Side-chain replacements in a minibinder against TsaE

A leucine set among acidic residues marked the binding site on the target, the tRNA threonylcarbamoyladenosine biosynthesis protein TsaE from Flavobacteriaceae. All structures and outcomes described here were computed predictions, and none was tested by experiment.

Target sequence: MSLTYELSEIDSIAMQLLSKVKSKTLLFYGEMGAGKTTLIKALVKALGAPDLVSSPTFSLVNEYQTSQGRIFHFDFYRIEDEAEALDMGIEDYLNTQDWKLIEWPQKIERLLDQDVQKLEVSVLENGLRKLKFC

Starting binder, 75 residues: PRPLTPEERRELAAFLAANPHARRLAERLLRDAGDDPEARREILRTFYRVRAAREALGPGGPDHYARRANDPRNR

The two are predicted to dock like this:
């Protein structure tokens, strides 16, 4: 299944995505510049943490608080070895009931279990975005 | 990689006993590797190095990787 959208529709797409996913561990695949981080910001906002959403800068993870729990946003773009995710204790994050939104999950694929929702974000030739549920 | 020494194996075992989520992940990776001795040694060596990295962080461990940059002991 897939959704096609303009970036101006991102908030609506985020709400639709949340209604369809079957796991709180969301894996975002796609090329750099496909709009993964923009979609993740919209998701964090939709989950109730609308302020100060940014990609992690000094860490591999940002934590957001909501009235319903925590949201963890991971960006593994810069790691070279899955051991770096182990250094931060990724297994403990994965074992919580909180939302986990993971960019560049292929860097840690062996560390993930099967309770995940894979999402692929791409740019179409006409400039629209495509979100594919894998 | 080279096999862990008996002392290194004891240290790793203690770490995994204290960190059940890490232990379960290591066990799964070892099952997936099957009888491949090179892959199994790599997994054990990786977790042994992870042990050392987390011990260098001190109390609180690695559960907040961003906070390690602000640990006073890193000054």
């Amino acid at each position: 299944m897939s959704l096609t959208y303009e970036l101006s529709e991102i908030d609506s797409i985020a709400m639709q995505l949340l209604s369809k996913v079957k796991s709180k561990t969301l894996l975002f695949y796609g090329e750099m510049g496909a709009g993964k981080t923009t979609l993740i910001k919209a998701l964090v906002k939709a989950l109730g943490a609308p302020d100060l959403v940014s990609s992690p800068t000094f860490s591999l993870v940002n934590e957001y608080q909501t009235s319903q729990g925590r949201i963890f946003h991971f960006d593994f773009y810069r790691i070279e070895d899955e051991a770096e995710a182990l250094d931060m204790g990724i297994e403990d994050y994965l074992n919580t009931q909180d939302w986990k939104l993971i960019e560049w999950p292929q860097k840690i694929e062996r560390l993930l279990d099967q309770d995940v929702q894979k999402l692929e974000v791409s740019v179409l030739e006409n400039g629209l975005r495509k979100l594919k549920f894998c | 990689p080279r096999p862990l020494t008996p002392e290194e194996r004891r240290e790793l075992a203690a770490f995994l006993a204290a960190n059940p989520h890490a232990r379960r992940l290591a066990e799964r990776l070892l099952r997936d590797a099957g009888d491949d001795p090179e892959a199994r040694r790599e997994i054990l060596r990786t977790f042994y190095r992870v042990r050392a990295a987390r011990e260098a962080l001190g109390p609180g461990g690695p559960d907040h990787y961003a906070r390690r940059a602000n640990d006073p002991r890193n000054r």

That leucine, target Leu86, lay against Phe47, Val50 and Arg54 of the binder's third helix. The binder's second helix ran past target Glu91, Asp92, Asn95 and Arg110 to Leu112, while its fourth helix met target Leu60, Asp87 and Met88. Each variant was made from, and compared with, the best design so far, called the template.

Variant 1. The call for Ala22Leu together with Ala53Arg was that predicted binding went up. In the binder's second helix, Leu22 rested on target Glu91, as alanine had. In the third, Ala53 had only grazed target Asp87, whereas Arg53 lay against it and formed a salt bridge. Binder Glu42 also gained a salt bridge to target Arg110, while coming close to the like charge of target Glu82. A cation plausibly suited this acidic surface, but neither replacement was made alone, so the credit could not be divided. Both entered the template.

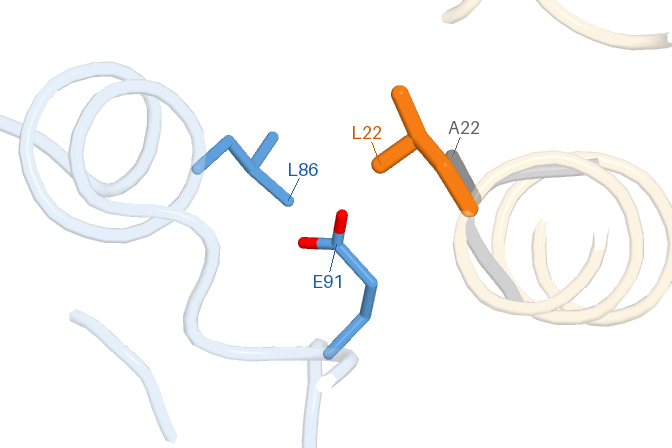
Ala22Leu beside target Leu86 and Glu91, with the old side chain in gray, the new one in orange and target residues in blue. These views use one predicted model apiece and draw its polar contacts as dashes; the text goes by what most predictions agree on, which may be fewer bonds.

Variant 2. Given Arg49Leu, the binder was expected to bind the target worse. Arg49, in the third helix, had brushed target Asp81 and Ala83, and leucine kept no lasting contact. The loss may have reflected the removal of a positive charge near an acidic patch, since such attraction needs no close packing. The template kept Arg49.

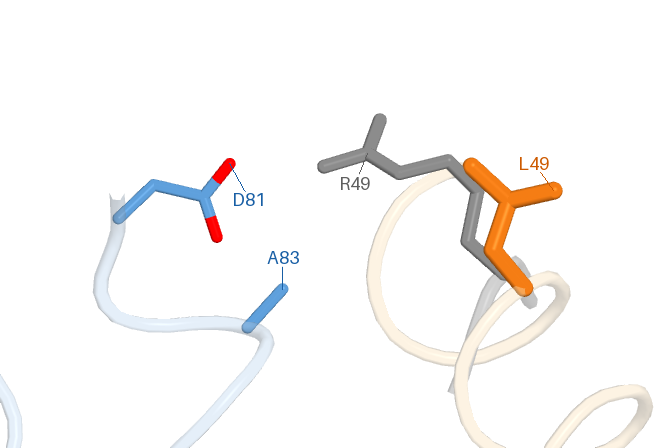
Arg49Leu, shown with target Asp81 and Ala83.

Variant 3. The Glu11Leu mutant was predicted to bind far less avidly than the template. Glu11 sat in the binder's first helix without any regular target partner, yet the variant could not be placed on the target with confidence. The contacts did not explain this result, and the replacement was dropped.

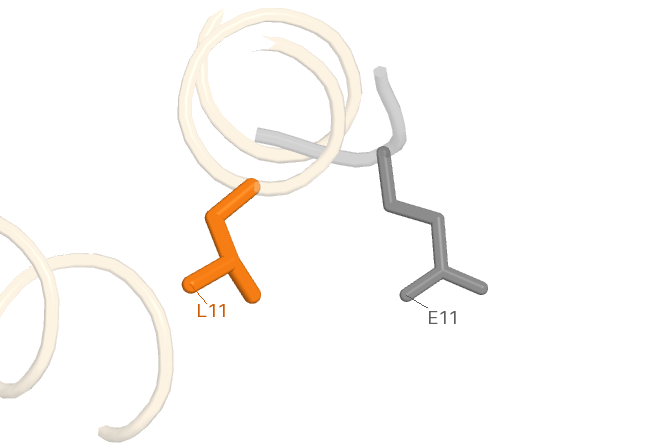
Glu11Leu laid onto the template's pose, with no target residue near enough to draw.

Variant 4. For Arg67Lys, predicted binding came out about flat. Arg67, in the binder's strand, had made backbone-to-backbone hydrogen bonds with target Val61 and Glu63, while lysine showed no persistent contact. Lysine preserved the charge and the backbone groups, but the contacts left it unclear why losing the pairing carried no evident cost. Arg67 stayed.

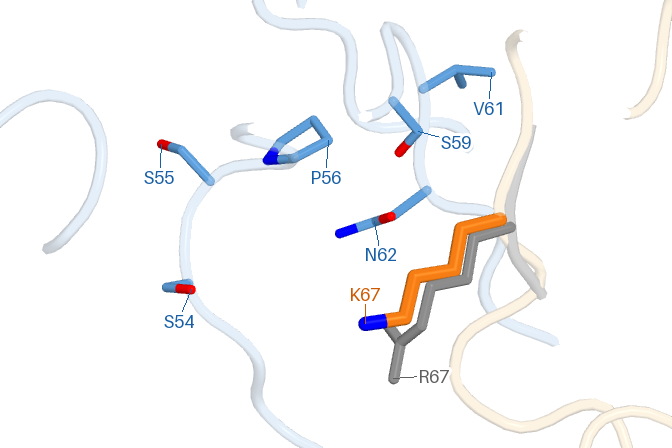
Arg67Lys near target Ser54, Ser59, Val61 and Asn62.

Variant 5. With Thr46Met, the binder was expected to bind the target better. Threonine in this third-helix position had scarcely reached target Ala83 and Leu86. Methionine settled against both and extended to target Glu82. Its longer, flexible, nonpolar side chain probably filled space beside the target leucine that threonine had left open. Met46 was carried forward.

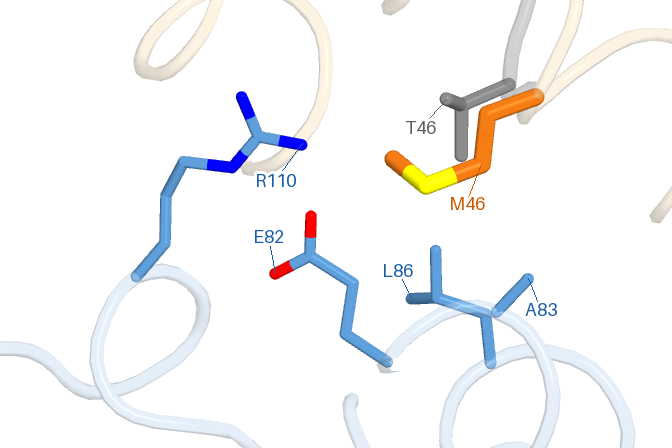
Thr46Met among target Glu82, Ala83, Leu86 and Arg110.

Variant 6. The mutant carrying Arg54Met and Pro62Asn was modelled as binding far less avidly than the template. Binder Arg54 had donated a hydrogen bond to the backbone of target Leu86 and formed a salt bridge with target Glu91, while Pro62, in the fourth helix, had leaned on target Met88. The binder now sat differently, with Met54 skimming target Leu18 and Leu47 and Asn62 lacking a stable partner. Loss of the arginine's polar bonds was a plausible cause, though this pair could not isolate it. Neither replacement was kept.

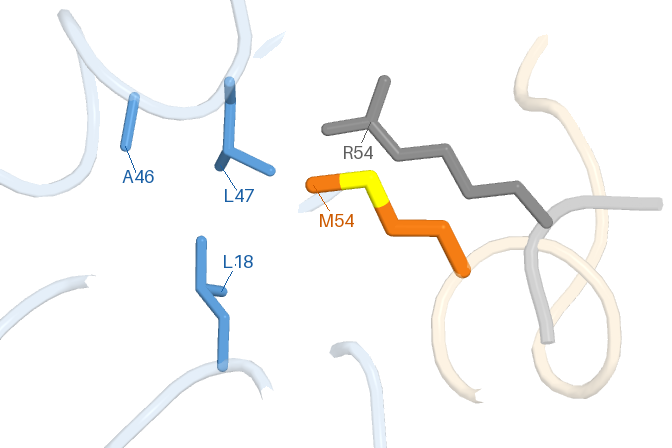
Arg54Met with target Leu18, Ala46 and Leu47, the template binder overlaid on the variant's pose.

Variant 7. The call for Arg28Tyr was a steep fall in predicted binding. From the second helix, Arg28 had hydrogen-bonded to the backbone of target Arg110, Leu111 and Leu112. Tyrosine made only glancing contact with target Arg110 and Leu112, and binder Tyr65 lost its backbone hydrogen bond to target Leu60. A guanidinium group can serve several carbonyl oxygens at once, which a lone hydroxyl presumably could not match. The template retained Arg28.

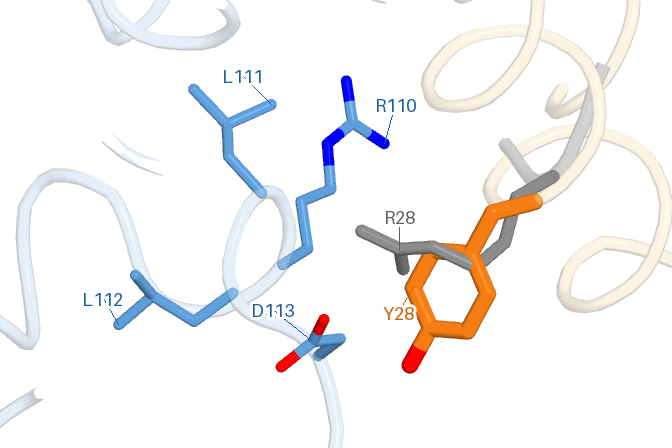
Arg28Tyr beside target Arg110, Leu111, Leu112 and Asp113.

Variant 8. Given Arg54Leu alone, the binder was predicted to bind much worse. The hydrogen bond to target Leu86 and the salt bridge to target Glu91 disappeared, and the leucine lay against target Trp99 in a different binding arrangement. This isolated position 54 and suggested that a nonpolar side chain could not stand in for those polar bonds. The template was unchanged.

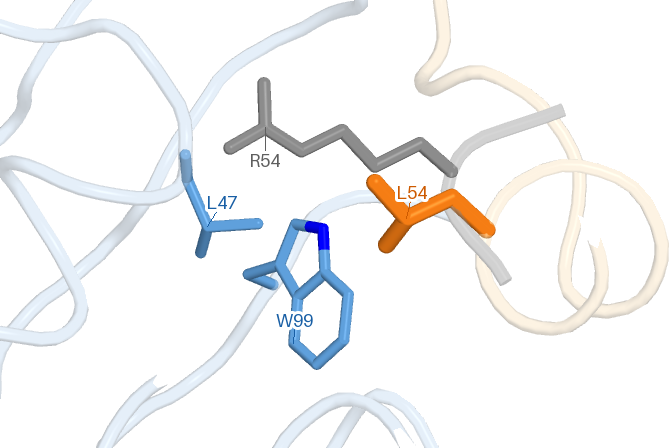
Arg54Leu with target Leu47 and Trp99, the template binder overlaid on the variant's pose.

Variant 9. The Pro62Arg mutant was expected to bind more avidly than the template. Proline had rested on target Met88. Arginine kept that contact, added target Gly89 and formed a salt bridge with target Asp92. Its aliphatic stem apparently took over the packing while its charged tip reached an acid beyond proline's range. Arg62 joined the template.

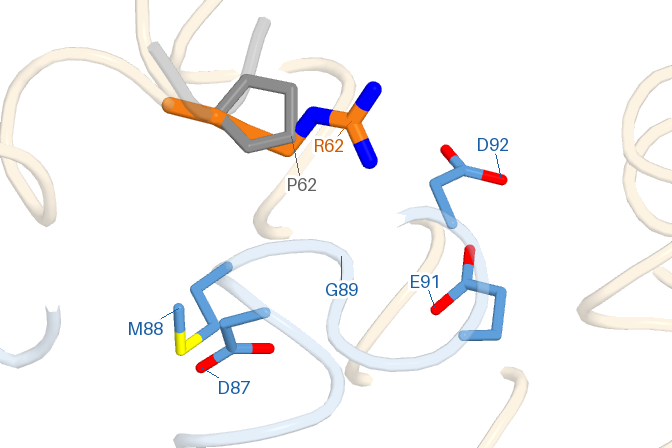
Pro62Arg near target Met88, Gly89 and Asp92.

Variant 10. For Leu22Gly, computed binding was sharply down. Binder Leu22 had lain against target Glu91, and with glycine no reliable complex emerged. Glycine removed the side chain and may also have loosened the second helix. That reading fitted the earlier designs, in which alanine and leucine, both good helix formers, had each supported the contact. Leu22 remained.

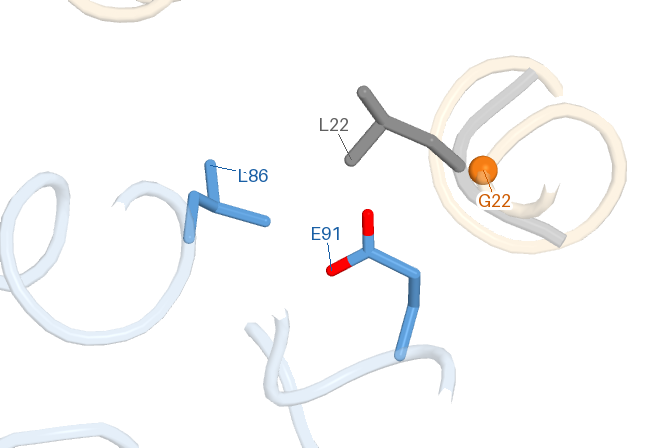
Leu22Gly, shown with target Leu86 and Glu91.

Variant 11. With His21Ser and Arg62Pro together, the binder was expected to bind worse. In the second helix, His21 had touched target Glu91 and Asn95 and hydrogen-bonded to target Asp92; serine stayed against Glu91 but bonded to Asn95 instead. Binder Pro62 still met target Met88 and Gly89 but offered no salt bridge, and binder Asn70 lost contact with target Pro50. Both replacements thus gave up a bond to target Asp92. Variant 9 suggested that the return to proline contributed, while the serine's effect remained uncertain. Both were discarded.

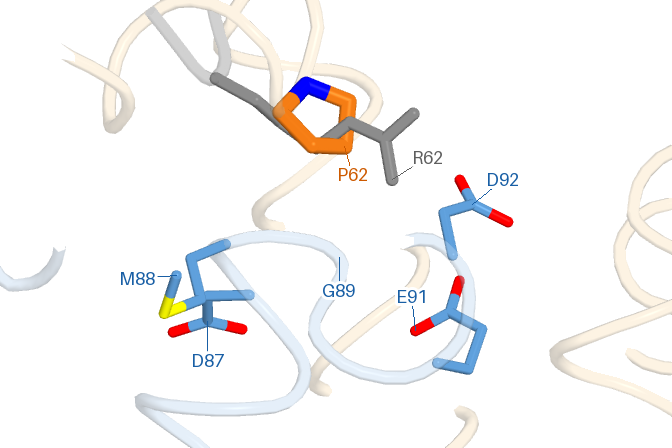
Arg62Pro near target Met88, Gly89 and Asp92.

Variant 12. The Arg54Asn mutant was predicted to bind much less avidly than the template. Where arginine had linked target Leu86 and Glu91, asparagine left the binder without a dependable placement. Polarity alone seemed insufficient, since the amide was both neutral and much shorter. Arg54 was kept.

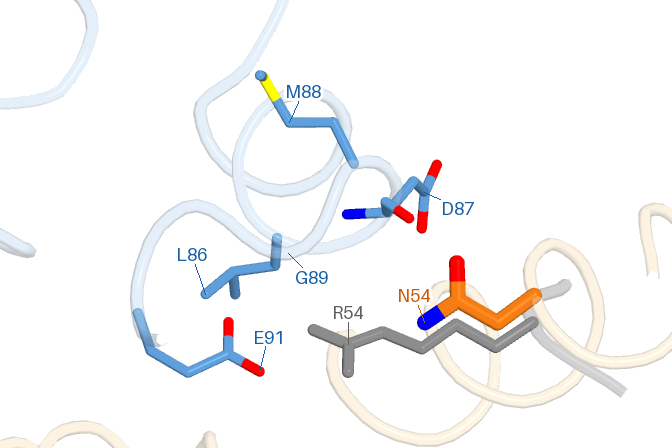
Arg54Asn laid onto the template's pose, near target Leu86, Asp87, Met88 and Glu91.

Variant 13. The call for Arg54Ser was a large drop in predicted binding. No trustworthy complex was obtained, and a small hydroxyl side chain was unlikely to span the target's Leu86 backbone and Glu91 carboxylate. Like methionine, leucine and asparagine, serine lacked arginine's combination of reach, charge and hydrogen-bond donors. The template stood.

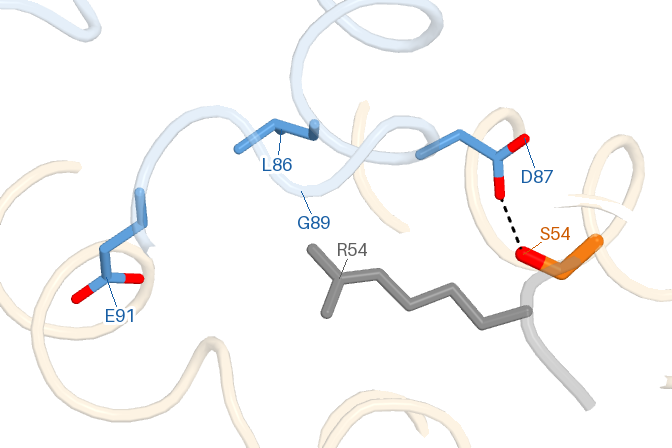
Arg54Ser with target Leu86, Asp87, Gly89 and Glu91.

Variant 14. Given Ala69Pro, the binder was expected to bind about as before. Ala69, in the loop after the binder's strand, had contacted target Asn62 and Tyr64 and shared a backbone hydrogen bond with target Glu63. Proline, which has no amide hydrogen, lost that bond but added contact with target Leu52. Binder Glu42 lost both its salt bridge to target Arg110 and its unfavorable approach to target Glu82. Gains and losses may have cancelled, and the template kept Ala69.

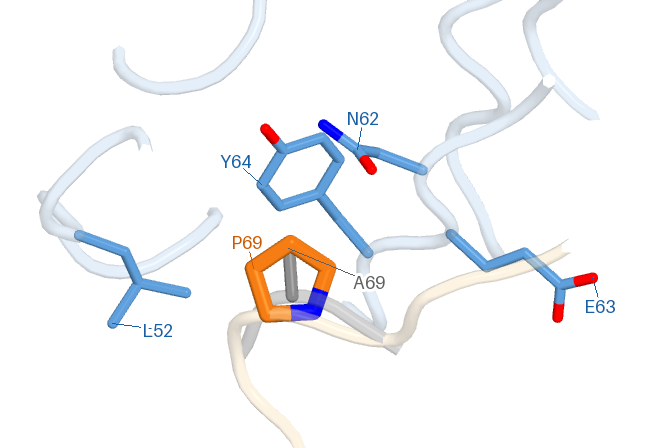
Ala69Pro beside target Leu52, Asn62, Glu63 and Tyr64.

Variant 15. The Gly61Tyr mutant was modelled as binding more avidly than the template. Glycine in this fourth-helix position had no consistent partner, whereas tyrosine covered target Asp87, Met88 and Gly89. Meanwhile, binder Arg53 lost its salt bridge to target Asp87, and binder Arg62 no longer lay on target Met88 and Gly89. The broad ring's packing apparently outweighed those losses, and replacing glycine may also have steadied the helix. Tyr61 was adopted.

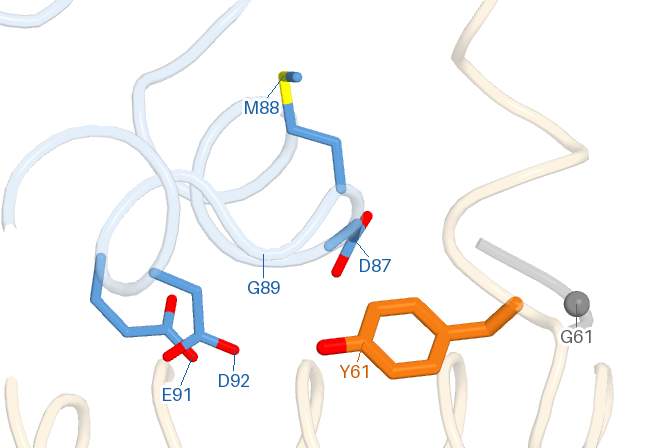
Gly61Tyr with target Asp87, Met88 and Gly89.

Variant 16. For Met46Phe, predicted binding fell a long way. Binder Met46 had fitted against target Glu82, Ala83 and Leu86, but phenylalanine met target Leu60, Val61 and Met88 in an altered pose. Taken with the threonine result, this suggested a space that accepted a long, pliable chain but not a wide, rigid ring. Met46 was retained.

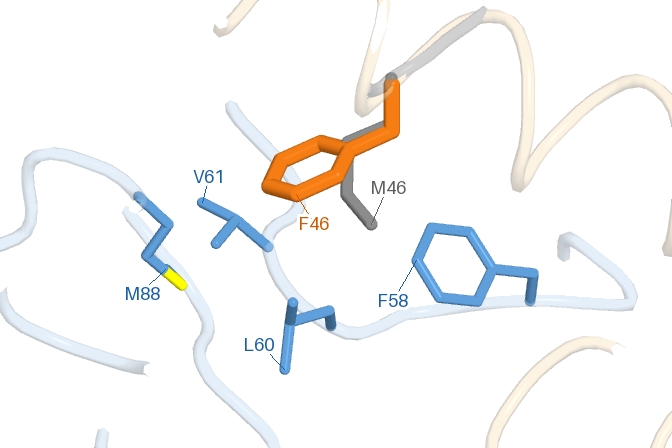
Met46Phe with target Phe58, Leu60, Val61 and Met88, the template binder overlaid on the variant's pose.

The best design overall was variant 15, which carried Ala22Leu, Thr46Met, Ala53Arg, Gly61Tyr and Pro62Arg. It was predicted to bind far better than the starting binder, and its interface was modelled with confidence.

Final binder sequence: PRPLTPEERRELAAFLAANPHLRRLAERLLRDAGDDPEARREILRMFYRVRARREALGPGYRDHYARRANDPRNR

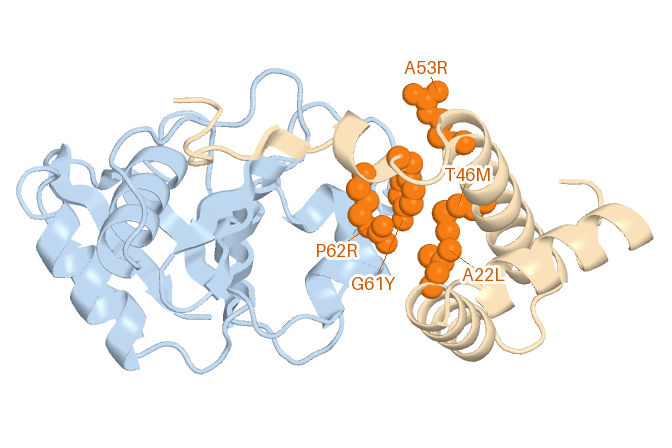
The whole final complex, with the target in pale blue, the binder in pale orange and side chains that differ from the start as orange spheres.

Against this target, the predictions favored arginines at binder positions 28 and 54, the first bonded to the target backbone from Arg110 to Leu112 and the second joining the target's Leu86 backbone to Glu91. Around target Leu86, they favored a flexible methionine at binder position 46, alongside the nonpolar Phe47 and Val50, which were never varied. They also favored tyrosine at binder position 61, covering target Asp87 to Gly89, and arginine at 62, reaching target Asp92. Binder Leu22 and Arg53 were supported as a pair. The binder segment from Tyr65 to Asn70 followed the target's strand, largely through backbone bonds, and tolerated the replacements tried at 67 and 69 without gain.

The predictions argued against neutral replacements for either anchoring arginine, glycine at binder position 22, a rigid ring at 46, and giving up the bonds to target Asp92. They also disfavored leucine in place of binder Glu11 or Arg49, so charged residues with little or no target contact were not necessarily free to change.